The site on this target, a DUF6916 family protein from Tistrella mobilis, posed a problem of mixed chemistry. Its strands offered valine, leucine and isoleucine side chains alongside a glutamate, while the surrounding loops mixed prolines with more acidic residues. A binder had to cover the nonpolar surface without stranding those carboxylates away from water or a hydrogen-bonding partner.

Target sequence: MQPDTRTFAIPSASDFESALGTTFVVPGETPDAPIEILTLRRVERRKPSPPAFAEHFSLILRGSRTDVSIDPQMVLLEHETLGVLHLFMSPFGLTPEGLVRYQIVFA

The starting binder, an antibody Fv: VH: QVQLQESGPGLVKPSQTLSLTCSFSGFSSSSSYSGLGWIRQPSGKGLEWLAHIRFSGTTYYNPSLKSRLTISKDTSKNQVSLKITSVTAADTAVYFCARNAGLPFYFADWGQGTLVTVSS VL: DIQMTQSTSSLSASVGDRVTITCRASQDIGLAVSWYQQKPGKAVKLLIYYLDRLRSGVPSRFSGSGSGTDYTLTISSLQQEDFATYFCLQFLRPPPTFGQGTKLEIK

In silico complex, binder last:
Amino acid sequence: MQPDTRTFAIPSASDFESALGTTFVVPGETPDAPIEILTLRRVERRKPSPPAFAEHFSLILRGSRTDVSIDPQMVLLEHETLGVLHLFMSPFGLTPEGLVRYQIVFA
Amino acid sequence: QVQLQESGPGLVKPSQTLSLTCSFSGFSSSSSYSGLGWIRQPSGKGLEWLAHIRFSGTTYYNPSLKSRLTISKDTSKNQVSLKITSVTAADTAVYFCARNAGLPFYFADWGQGTLVTVSS
Amino acid sequence: DIQMTQSTSSLSASVGDRVTITCRASQDIGLAVSWYQQKPGKAVKLLIYYLDRLRSGVPSRFSGSGSGTDYTLTISSLQQEDFATYFCLQFLRPPPTFGQGTKLEIK
Repeated sequence: MQPDTRTFAIPSASDFESALGTTFVVPGETPDAPIEILTLRRVERRKPSPPAFAEHFSLILRGSRTDVSIDPQMVLLEHETLGVLHLFMSPFGLTPEGLVRYQIVFA
Repeated sequence: QVQLQESGPGLVKPSQTLSLTCSFSGFSSSSSYSGLGWIRQPSGKGLEWLAHIRFSGTTYYNPSLKSRLTISKDTSKNQVSLKITSVTAADTAVYFCARNAGLPFYFADWGQGTLVTVSS
Repeated sequence: DIQMTQSTSSLSASVGDRVTITCRASQDIGLAVSWYQQKPGKAVKLLIYYLDRLRSGVPSRFSGSGSGTDYTLTISSLQQEDFATYFCLQFLRPPPTFGQGTKLEIK
């Protein structure tokens, strides 16, 4: 392929919808062990309230560990097609199995 | 402690298939996220990433070489292998095995490398 | 593909010097840069990943910095064992790509 000069912008809601069910890795303090491996469960689109016209959506991700909850913070996420992302993520509940649910909001 | 050891033929004739094996220890191959890859360095030149395999079986190839490369794993033997078909002098290089605890993003541990020379 | 350029192929310095080695990316790569040390006949060694995270066991005299397209590896007080070739790597999206290397030699 020819060299690609694209800017690596934040993915669109549609890009994330194509990644539903795939995993996002939160890297740990060492290159040997991730903090978490998250599964993208939903992309929730919301209509912007006037006067805003920007796309508004949220990602709902599910953790894989019952012994870790990641506090609200900027996190690095590694994804096989979306590459490396650095986004604010916060926990907002548990599944019945005790896995943490996380949200990333795009406004 | 992570250990990676490359094994290769040393000398290969043009048009043949180059086969390389990386034997590993000191980390689990049961993690579906972890994996090993291959990077090469022609004499006096820079590094070129070739391929990566996660222990789940997912493979990634450098697009410029993809048609000639096959990466595979045998986790029962703690081995990952790379084949390069139809070799030429341009494939003469030191070949490194390298570990990433995830996608082929950065390489935490490397072997010492094995020289492969393609010559008639 | 994203290109990494190390325009300085060779750099001379003395023990005790502060040394900087630079890489330029063809686009903004954010935090997705790592640095490696190569000595002849030895395994390549990861020094720094995710811009400024020092690998365990790497001396604290090594540090990484940068933003946008410009990235540096700094050795605060050069030691005899630091004479080697240094590579940067971008890993924002596959394929990961290396800079050409900067050989650090005894002045």

Heavy- and light-chain residues carry the prefixes H: and L:, and target residues have none. Numbering is sequential along each chain and follows no antibody scheme. All structures and effects described here were computed, and none was measured. Each variant was built from, and compared with, the current lead, which at first was the starting design.

## Variant 1: L:Y49K

With L:Y49K, the antibody was predicted to bind worse. The framework tyrosine had hydrogen-bonded to the backbone of E29 and rested against P31. Lysine traded these contacts for a salt bridge with E29. Elsewhere, L:Y50 lost its packing against E78 and V84, and the salt bridge between H:R54 and E80 disappeared. The new charge pair, probably exposed to water, seemed too little to offset the disturbance around it. The starting design remained the lead.

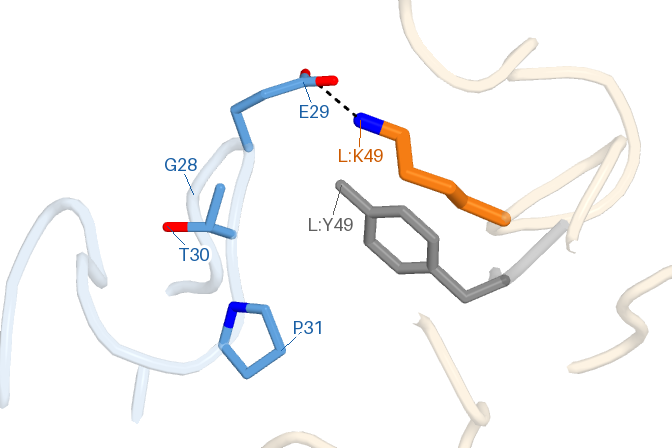
L:Y49K beside G28, E29, T30 and P31, with the old side chain in gray, the new one in orange and target residues in blue. Here and below, any dashes link polar atoms that lie close in one sampled model; only those that persist from model to model count as bonds in the text.

## Variant 2: H:R54I

H:R54I left computed binding about the same, and the lead was unchanged. Arginine in CDR-H2 had formed a salt bridge with E80, whereas isoleucine found no lasting partner. H:Y60 came to lie against E80 and H:P104 against G83, while H:L103 lost touch with H79 and L:L31 with H86. Either the salt bridge was worth little or the rearrangement made up for it.

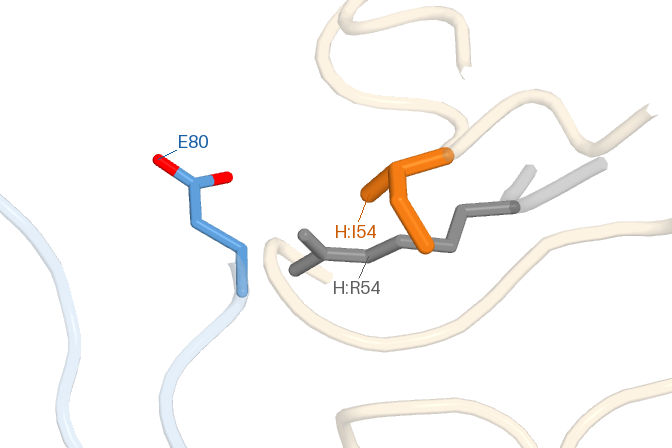
H:R54I, shown with E80.

## Variant 3: L:Y50G

L:Y50G was predicted to impair binding severely and was discarded. This CDR-L2 tyrosine had nestled among P27, L76, E78 and V84 and hydrogen-bonded to E78. It answered both demands of the site, with a ring for the nonpolar surface and a hydroxyl for the carboxylate. Glycine offered neither, and the variant could not be reliably placed on the target, suggesting that the tyrosine was an anchor.

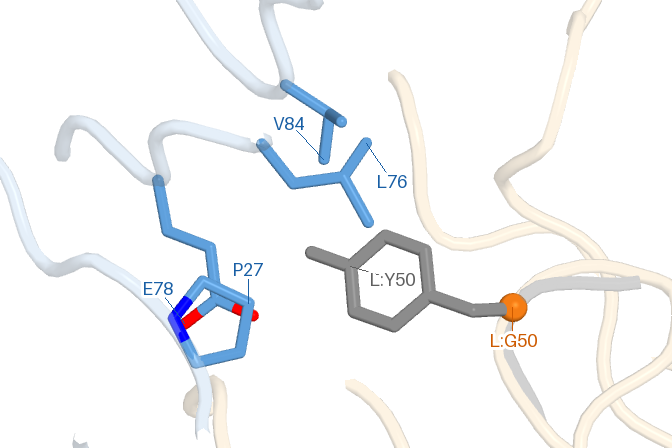
L:Y50G overlaid on the earlier pose, with P27, L76, E78 and V84.

## Variant 4: L:Y49H

Computed binding held roughly steady with L:Y49H, which was not carried forward. Histidine kept neither the hydrogen bond to the E29 backbone nor the contact with P31, and it formed nothing persistent in their place. The tyrosine's contacts therefore looked dispensable, and their loss alone was unlikely to explain the lysine result.

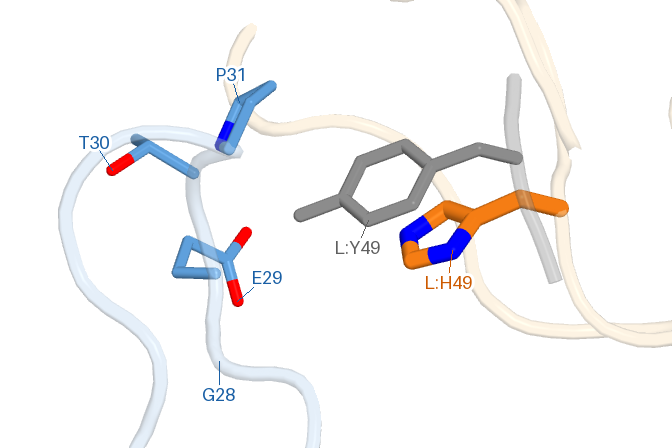
L:Y49H next to G28, E29, T30 and P31.

## Variant 5: H:Y106G

H:Y106G sent computed binding sharply down and was set aside. The CDR-H3 tyrosine had only grazed P27, P31 and E78, yet without it no dependable model of the complex emerged. Such light contacts did not explain so large an effect. The ring may have supported the loop or the junction between the antibody chains, and glycine may also have made the backbone too flexible.

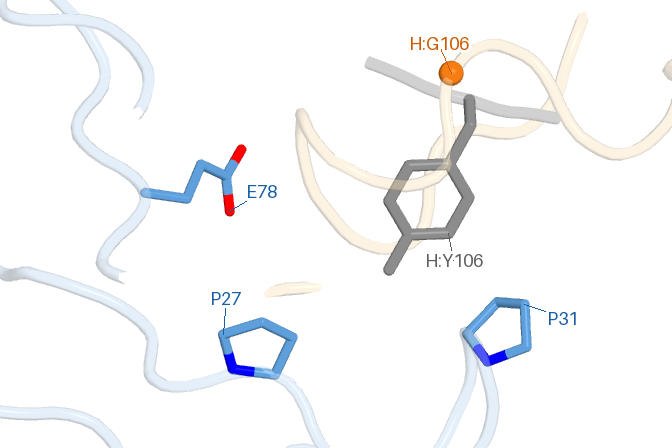
H:Y106G near P27, P31 and E78.

## Variant 6: H:S34Y

H:S34Y was computed to be about neutral, so the lead stayed as it was. Serine in CDR-H1 had made no regular contact with the target. The longer tyrosine reached D32, lying against it and hydrogen-bonding to its backbone, while the H:R54 salt bridge with E80 was lost. Reaching more of the target brought no net predicted benefit here.

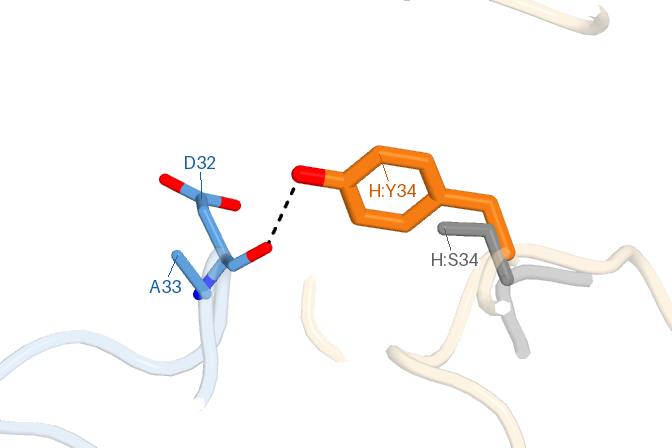
H:S34Y, shown with D32 and A33.

## Variant 7: L:Y49I

The L:Y49I variant was predicted to bind about as well as the current lead and did not replace it. Like histidine, isoleucine gave up the contacts with E29 and P31. L:D28 gained a contact with R6, while L:Y50 lost its packing against E78 and H:R54 its salt bridge with E80. This position thus tolerated quite different side chains. Lysine's cost may have come from its charge or from loosening L:Y50 on V84 as well.

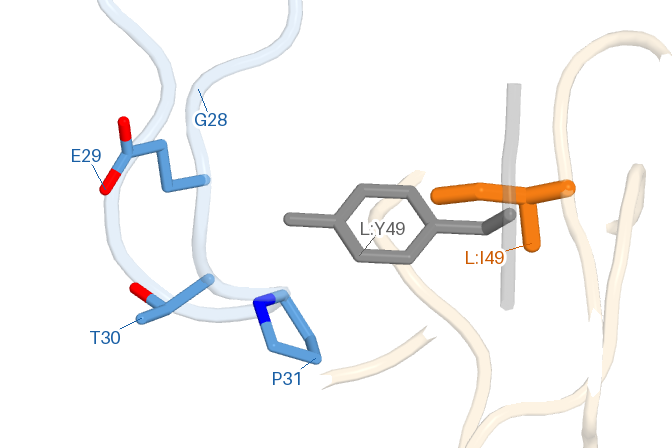
L:Y49I alongside G28, E29, T30 and P31.

## Variant 8: L:F91L

L:F91L was computed to be unfavorable and was not kept. Phenylalanine in CDR-L3 had sat against V84, but leucine only brushed it, and the antibody shifted on the target. Both side chains are hydrophobic, so the difference probably lay in size and shape, with the broad ring filling a space that leucine could not.

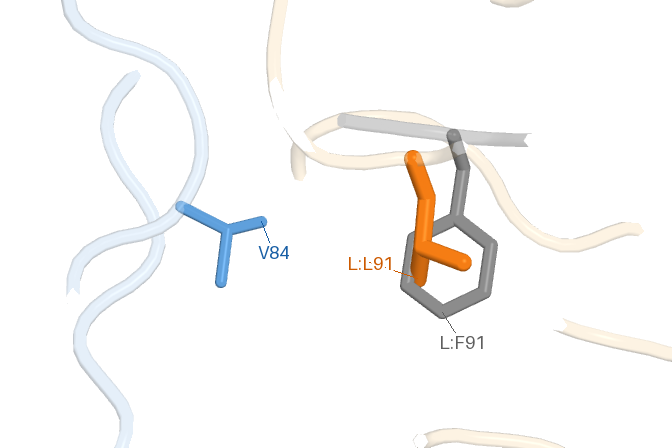
L:F91L, shown with V84.

## Variant 9: H:R99Y, H:L103D and L:Y49R

Together, H:R99Y, H:L103D and L:Y49R were predicted to bind far worse, and all were dropped. In the lead, H:R99 had formed a salt bridge with D32, H:L103 had lain along E78, H79 and E80, and L:Y49 had touched E29 and P31. The variant had no trustworthy binding position. Placing aspartate near glutamates while removing the partner of D32 plausibly worsened the electrostatics, but no single mutation could be blamed.

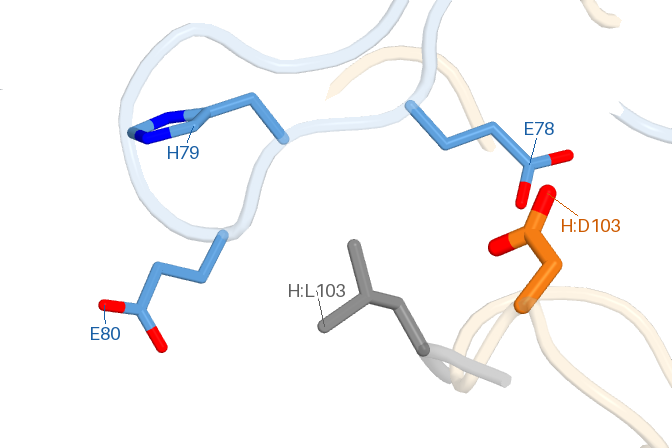
H:L103D overlaid on the earlier pose, with E78, H79 and E80.

## Variant 10: L:R53Q, L:R55A and L:L92D

Computed binding fell steeply with L:R53Q, L:R55A and L:L92D, leaving the lead unchanged. L:R53 had hydrogen-bonded to the G28 backbone, and L:R55 had leaned on P31. L:L92 had touched F8 and V84 and shared a backbone hydrogen bond with V84. The variant's placement was too uncertain to reveal new contacts. It removed positive charge near an acidic loop and put a carboxylate on a nonpolar patch, and either could have contributed.

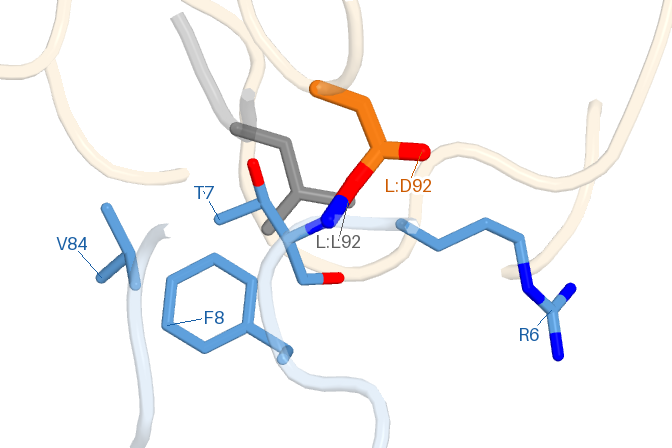
L:L92D near R6, T7, F8 and V84.

## Variant 11: H:L103H, H:Y106R and L:R55Y

The combination of H:L103H, H:Y106R and L:R55Y was computed to be strongly unfavorable and was rejected. It replaced the leucine along E78, H79 and E80, the tyrosine near P27, P31 and E78, and the arginine against P31. Again no credible complex was obtained. The result echoed the earlier loss of H:Y106, although the mutations could not be separated. Offering arginine to an acidic site was evidently not enough.

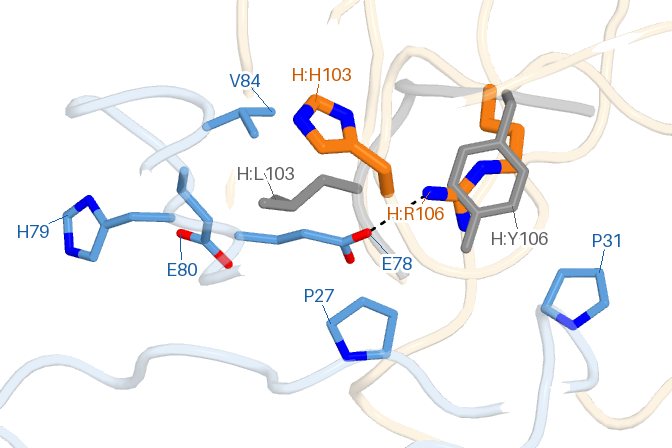
H:L103H and H:Y106R among P27, P31, E78, H79, E80 and V84.

## Variant 12: H:P104A

H:P104A was predicted to improve binding, and this variant became the current lead. Proline in CDR-H3 had made no consistent target contact. Alanine settled against E78 and hydrogen-bonded to it through the backbone. Proline lacks an amide hydrogen, so replacing it frees a donor suited to a carboxylate and relaxes the loop's geometry, either of which may have helped. The H:R54 salt bridge with E80 was lost, another sign that it mattered little.

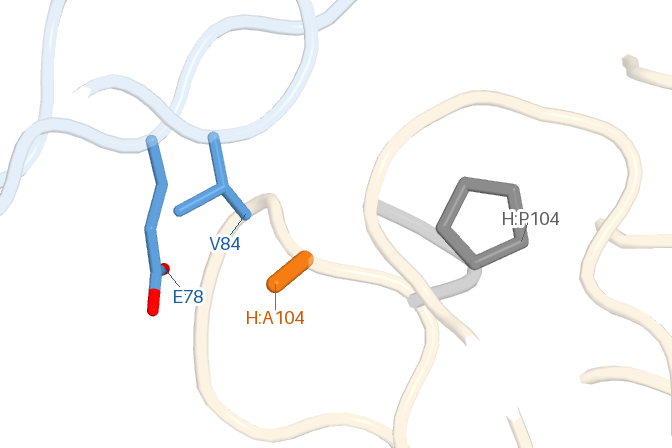
H:P104A with E78 and V84, the earlier binder overlaid on the new pose.

## Variant 13: H:Y60E, H:A104S and L:D28A

With H:Y60E, H:A104S and L:D28A, computed binding went down, so the alanine-bearing lead was retained. Serine still touched E78 and hydrogen-bonded to it, though the backbone bond was no longer seen. H:Y60 had skimmed E80, whereas glutamate made no stable contact, and L:A28 grazed T7 just as aspartate had. The H:R54 salt bridge returned without rescuing the variant. Repulsion from E80 or the altered bonding to E78 were possible causes, but neither was isolated.

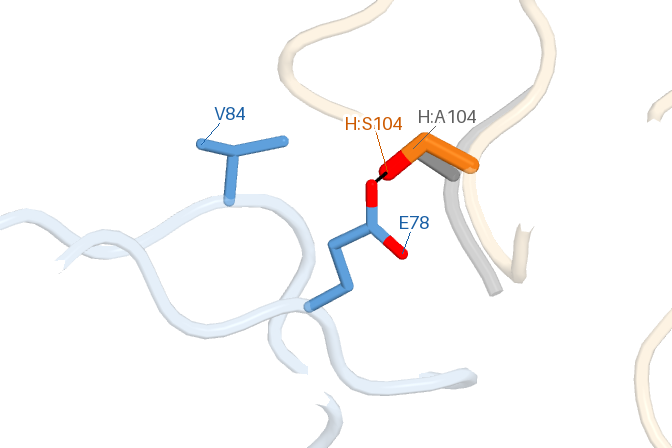
H:A104S beside E78 and V84.

## Variant 14: L:Y50W

L:Y50W was predicted to bind much worse and was not adopted. Tryptophan preserved the tyrosine's contacts with P27, L76, E78 and V84, including a hydrogen bond to E78. Nearby, L:Y49 gained packing and a hydrogen bond to the backbone at T30, but H:Y106 parted from P31 and L:A32 from V84. These changes hardly accounted for the size of the drop, though the larger ring may have pushed its neighbors out of place. Together with the glycine result, this suggested a close fit to tyrosine.

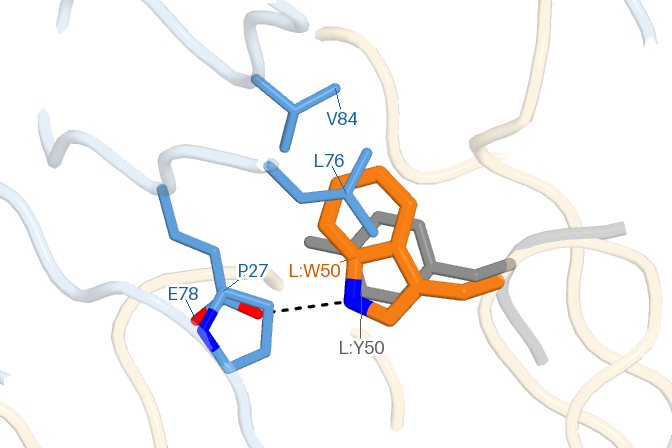
L:Y50W among P27, L76, E78 and V84.

## Variant 15: H:Y33R

Computed binding went up with H:Y33R, which joined H:P104A in the current lead. The CDR-H1 tyrosine had covered V25 and I37, while arginine touched only I37, and the backbone bond from H:A104 to E78 dropped out. The contacts did not explain the gain. Arginine formed no salt bridge, but its charge may have complemented the acidic surface at a distance.

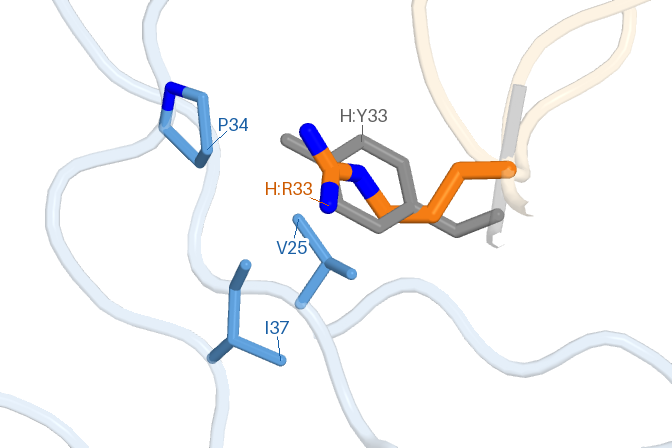
H:Y33R near V25, P34 and I37.

## Variant 16: H:L36I, H:A108V and L:L92I

H:L36I, H:A108V and L:L92I together were computed to be favorable, and all entered the lead. Neither side chain at H:36 made steady contact with the target. In CDR-H3, valine pressed against P31, which alanine had only brushed in the preceding lead. L:I92 kept the backbone hydrogen bond with V84 but lost leucine's packing against F8 and V84, and H:Y60 gained a hydrogen bond to the E80 backbone. Fuller coverage of P31 was a plausible benefit, although the credit belonged to the set.

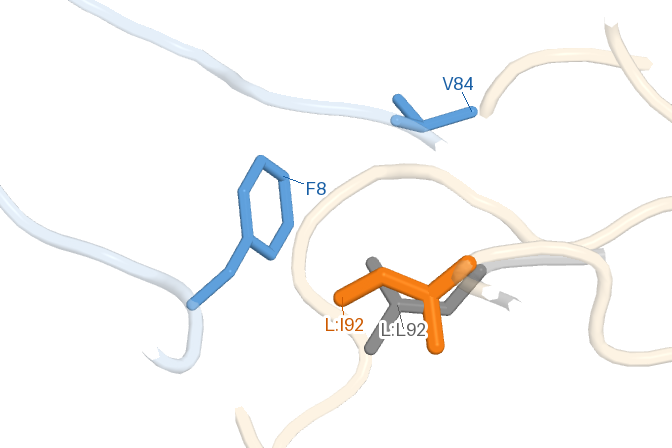
L:L92I, shown with F8 and V84.

## What the predictions favored

The best design overall carried H:Y33R, H:L36I, H:P104A, H:A108V and L:L92I. It was predicted to bind far better than the starting antibody, with a confidently modelled interface.

Final sequence: VH: QVQLQESGPGLVKPSQTLSLTCSFSGFSSSSSRSGIGWIRQPSGKGLEWLAHIRFSGTTYYNPSLKSRLTISKDTSKNQVSLKITSVTAADTAVYFCARNAGLAFYFVDWGQGTLVTVSS VL: DIQMTQSTSSLSASVGDRVTITCRASQDIGLAVSWYQQKPGKAVKLLIYYLDRLRSGVPSRFSGSGSGTDYTLTISSLQQEDFATYFCLQFIRPPPTFGQGTKLEIK

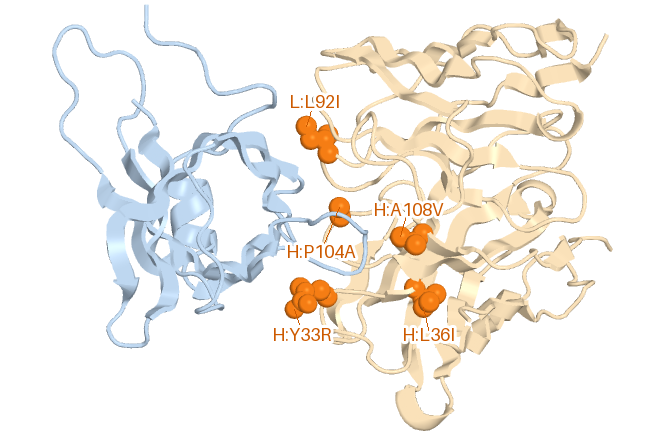
The whole final complex, with the target in pale blue, the binder in pale orange and side chains that differ from the start as orange spheres.

The predictions favored closely fitted aromatic rings at the center: tyrosine at L:50, spanning P27, L76, E78 and V84, phenylalanine at L:91 against V84, and tyrosine at H:106 near P31. They also favored alanine over proline at H:104, and in the final model the backbones of both H:L103 and H:A104 hydrogen-bonded to E78.

Around that center, the favored design used compact nonpolar side chains, with H:A101 and H:V108 on P31 and L:L31 on L76 and H86, plus a backbone bond from L:I92 to V84. Arginine was preferred to tyrosine at H:33. H:R99 paired with D32 and L:R53 with the G28 backbone, though neither was tested alone. The H:R54 salt bridge and the contacts of L:Y49 appeared expendable.

The predictions argued against shrinking the central rings, enlarging L:Y50 or putting lysine at L:49. More tentatively, since these mutations came only in combinations, they disfavored new carboxylates facing the target's glutamates or its nonpolar patch at F8 and V84.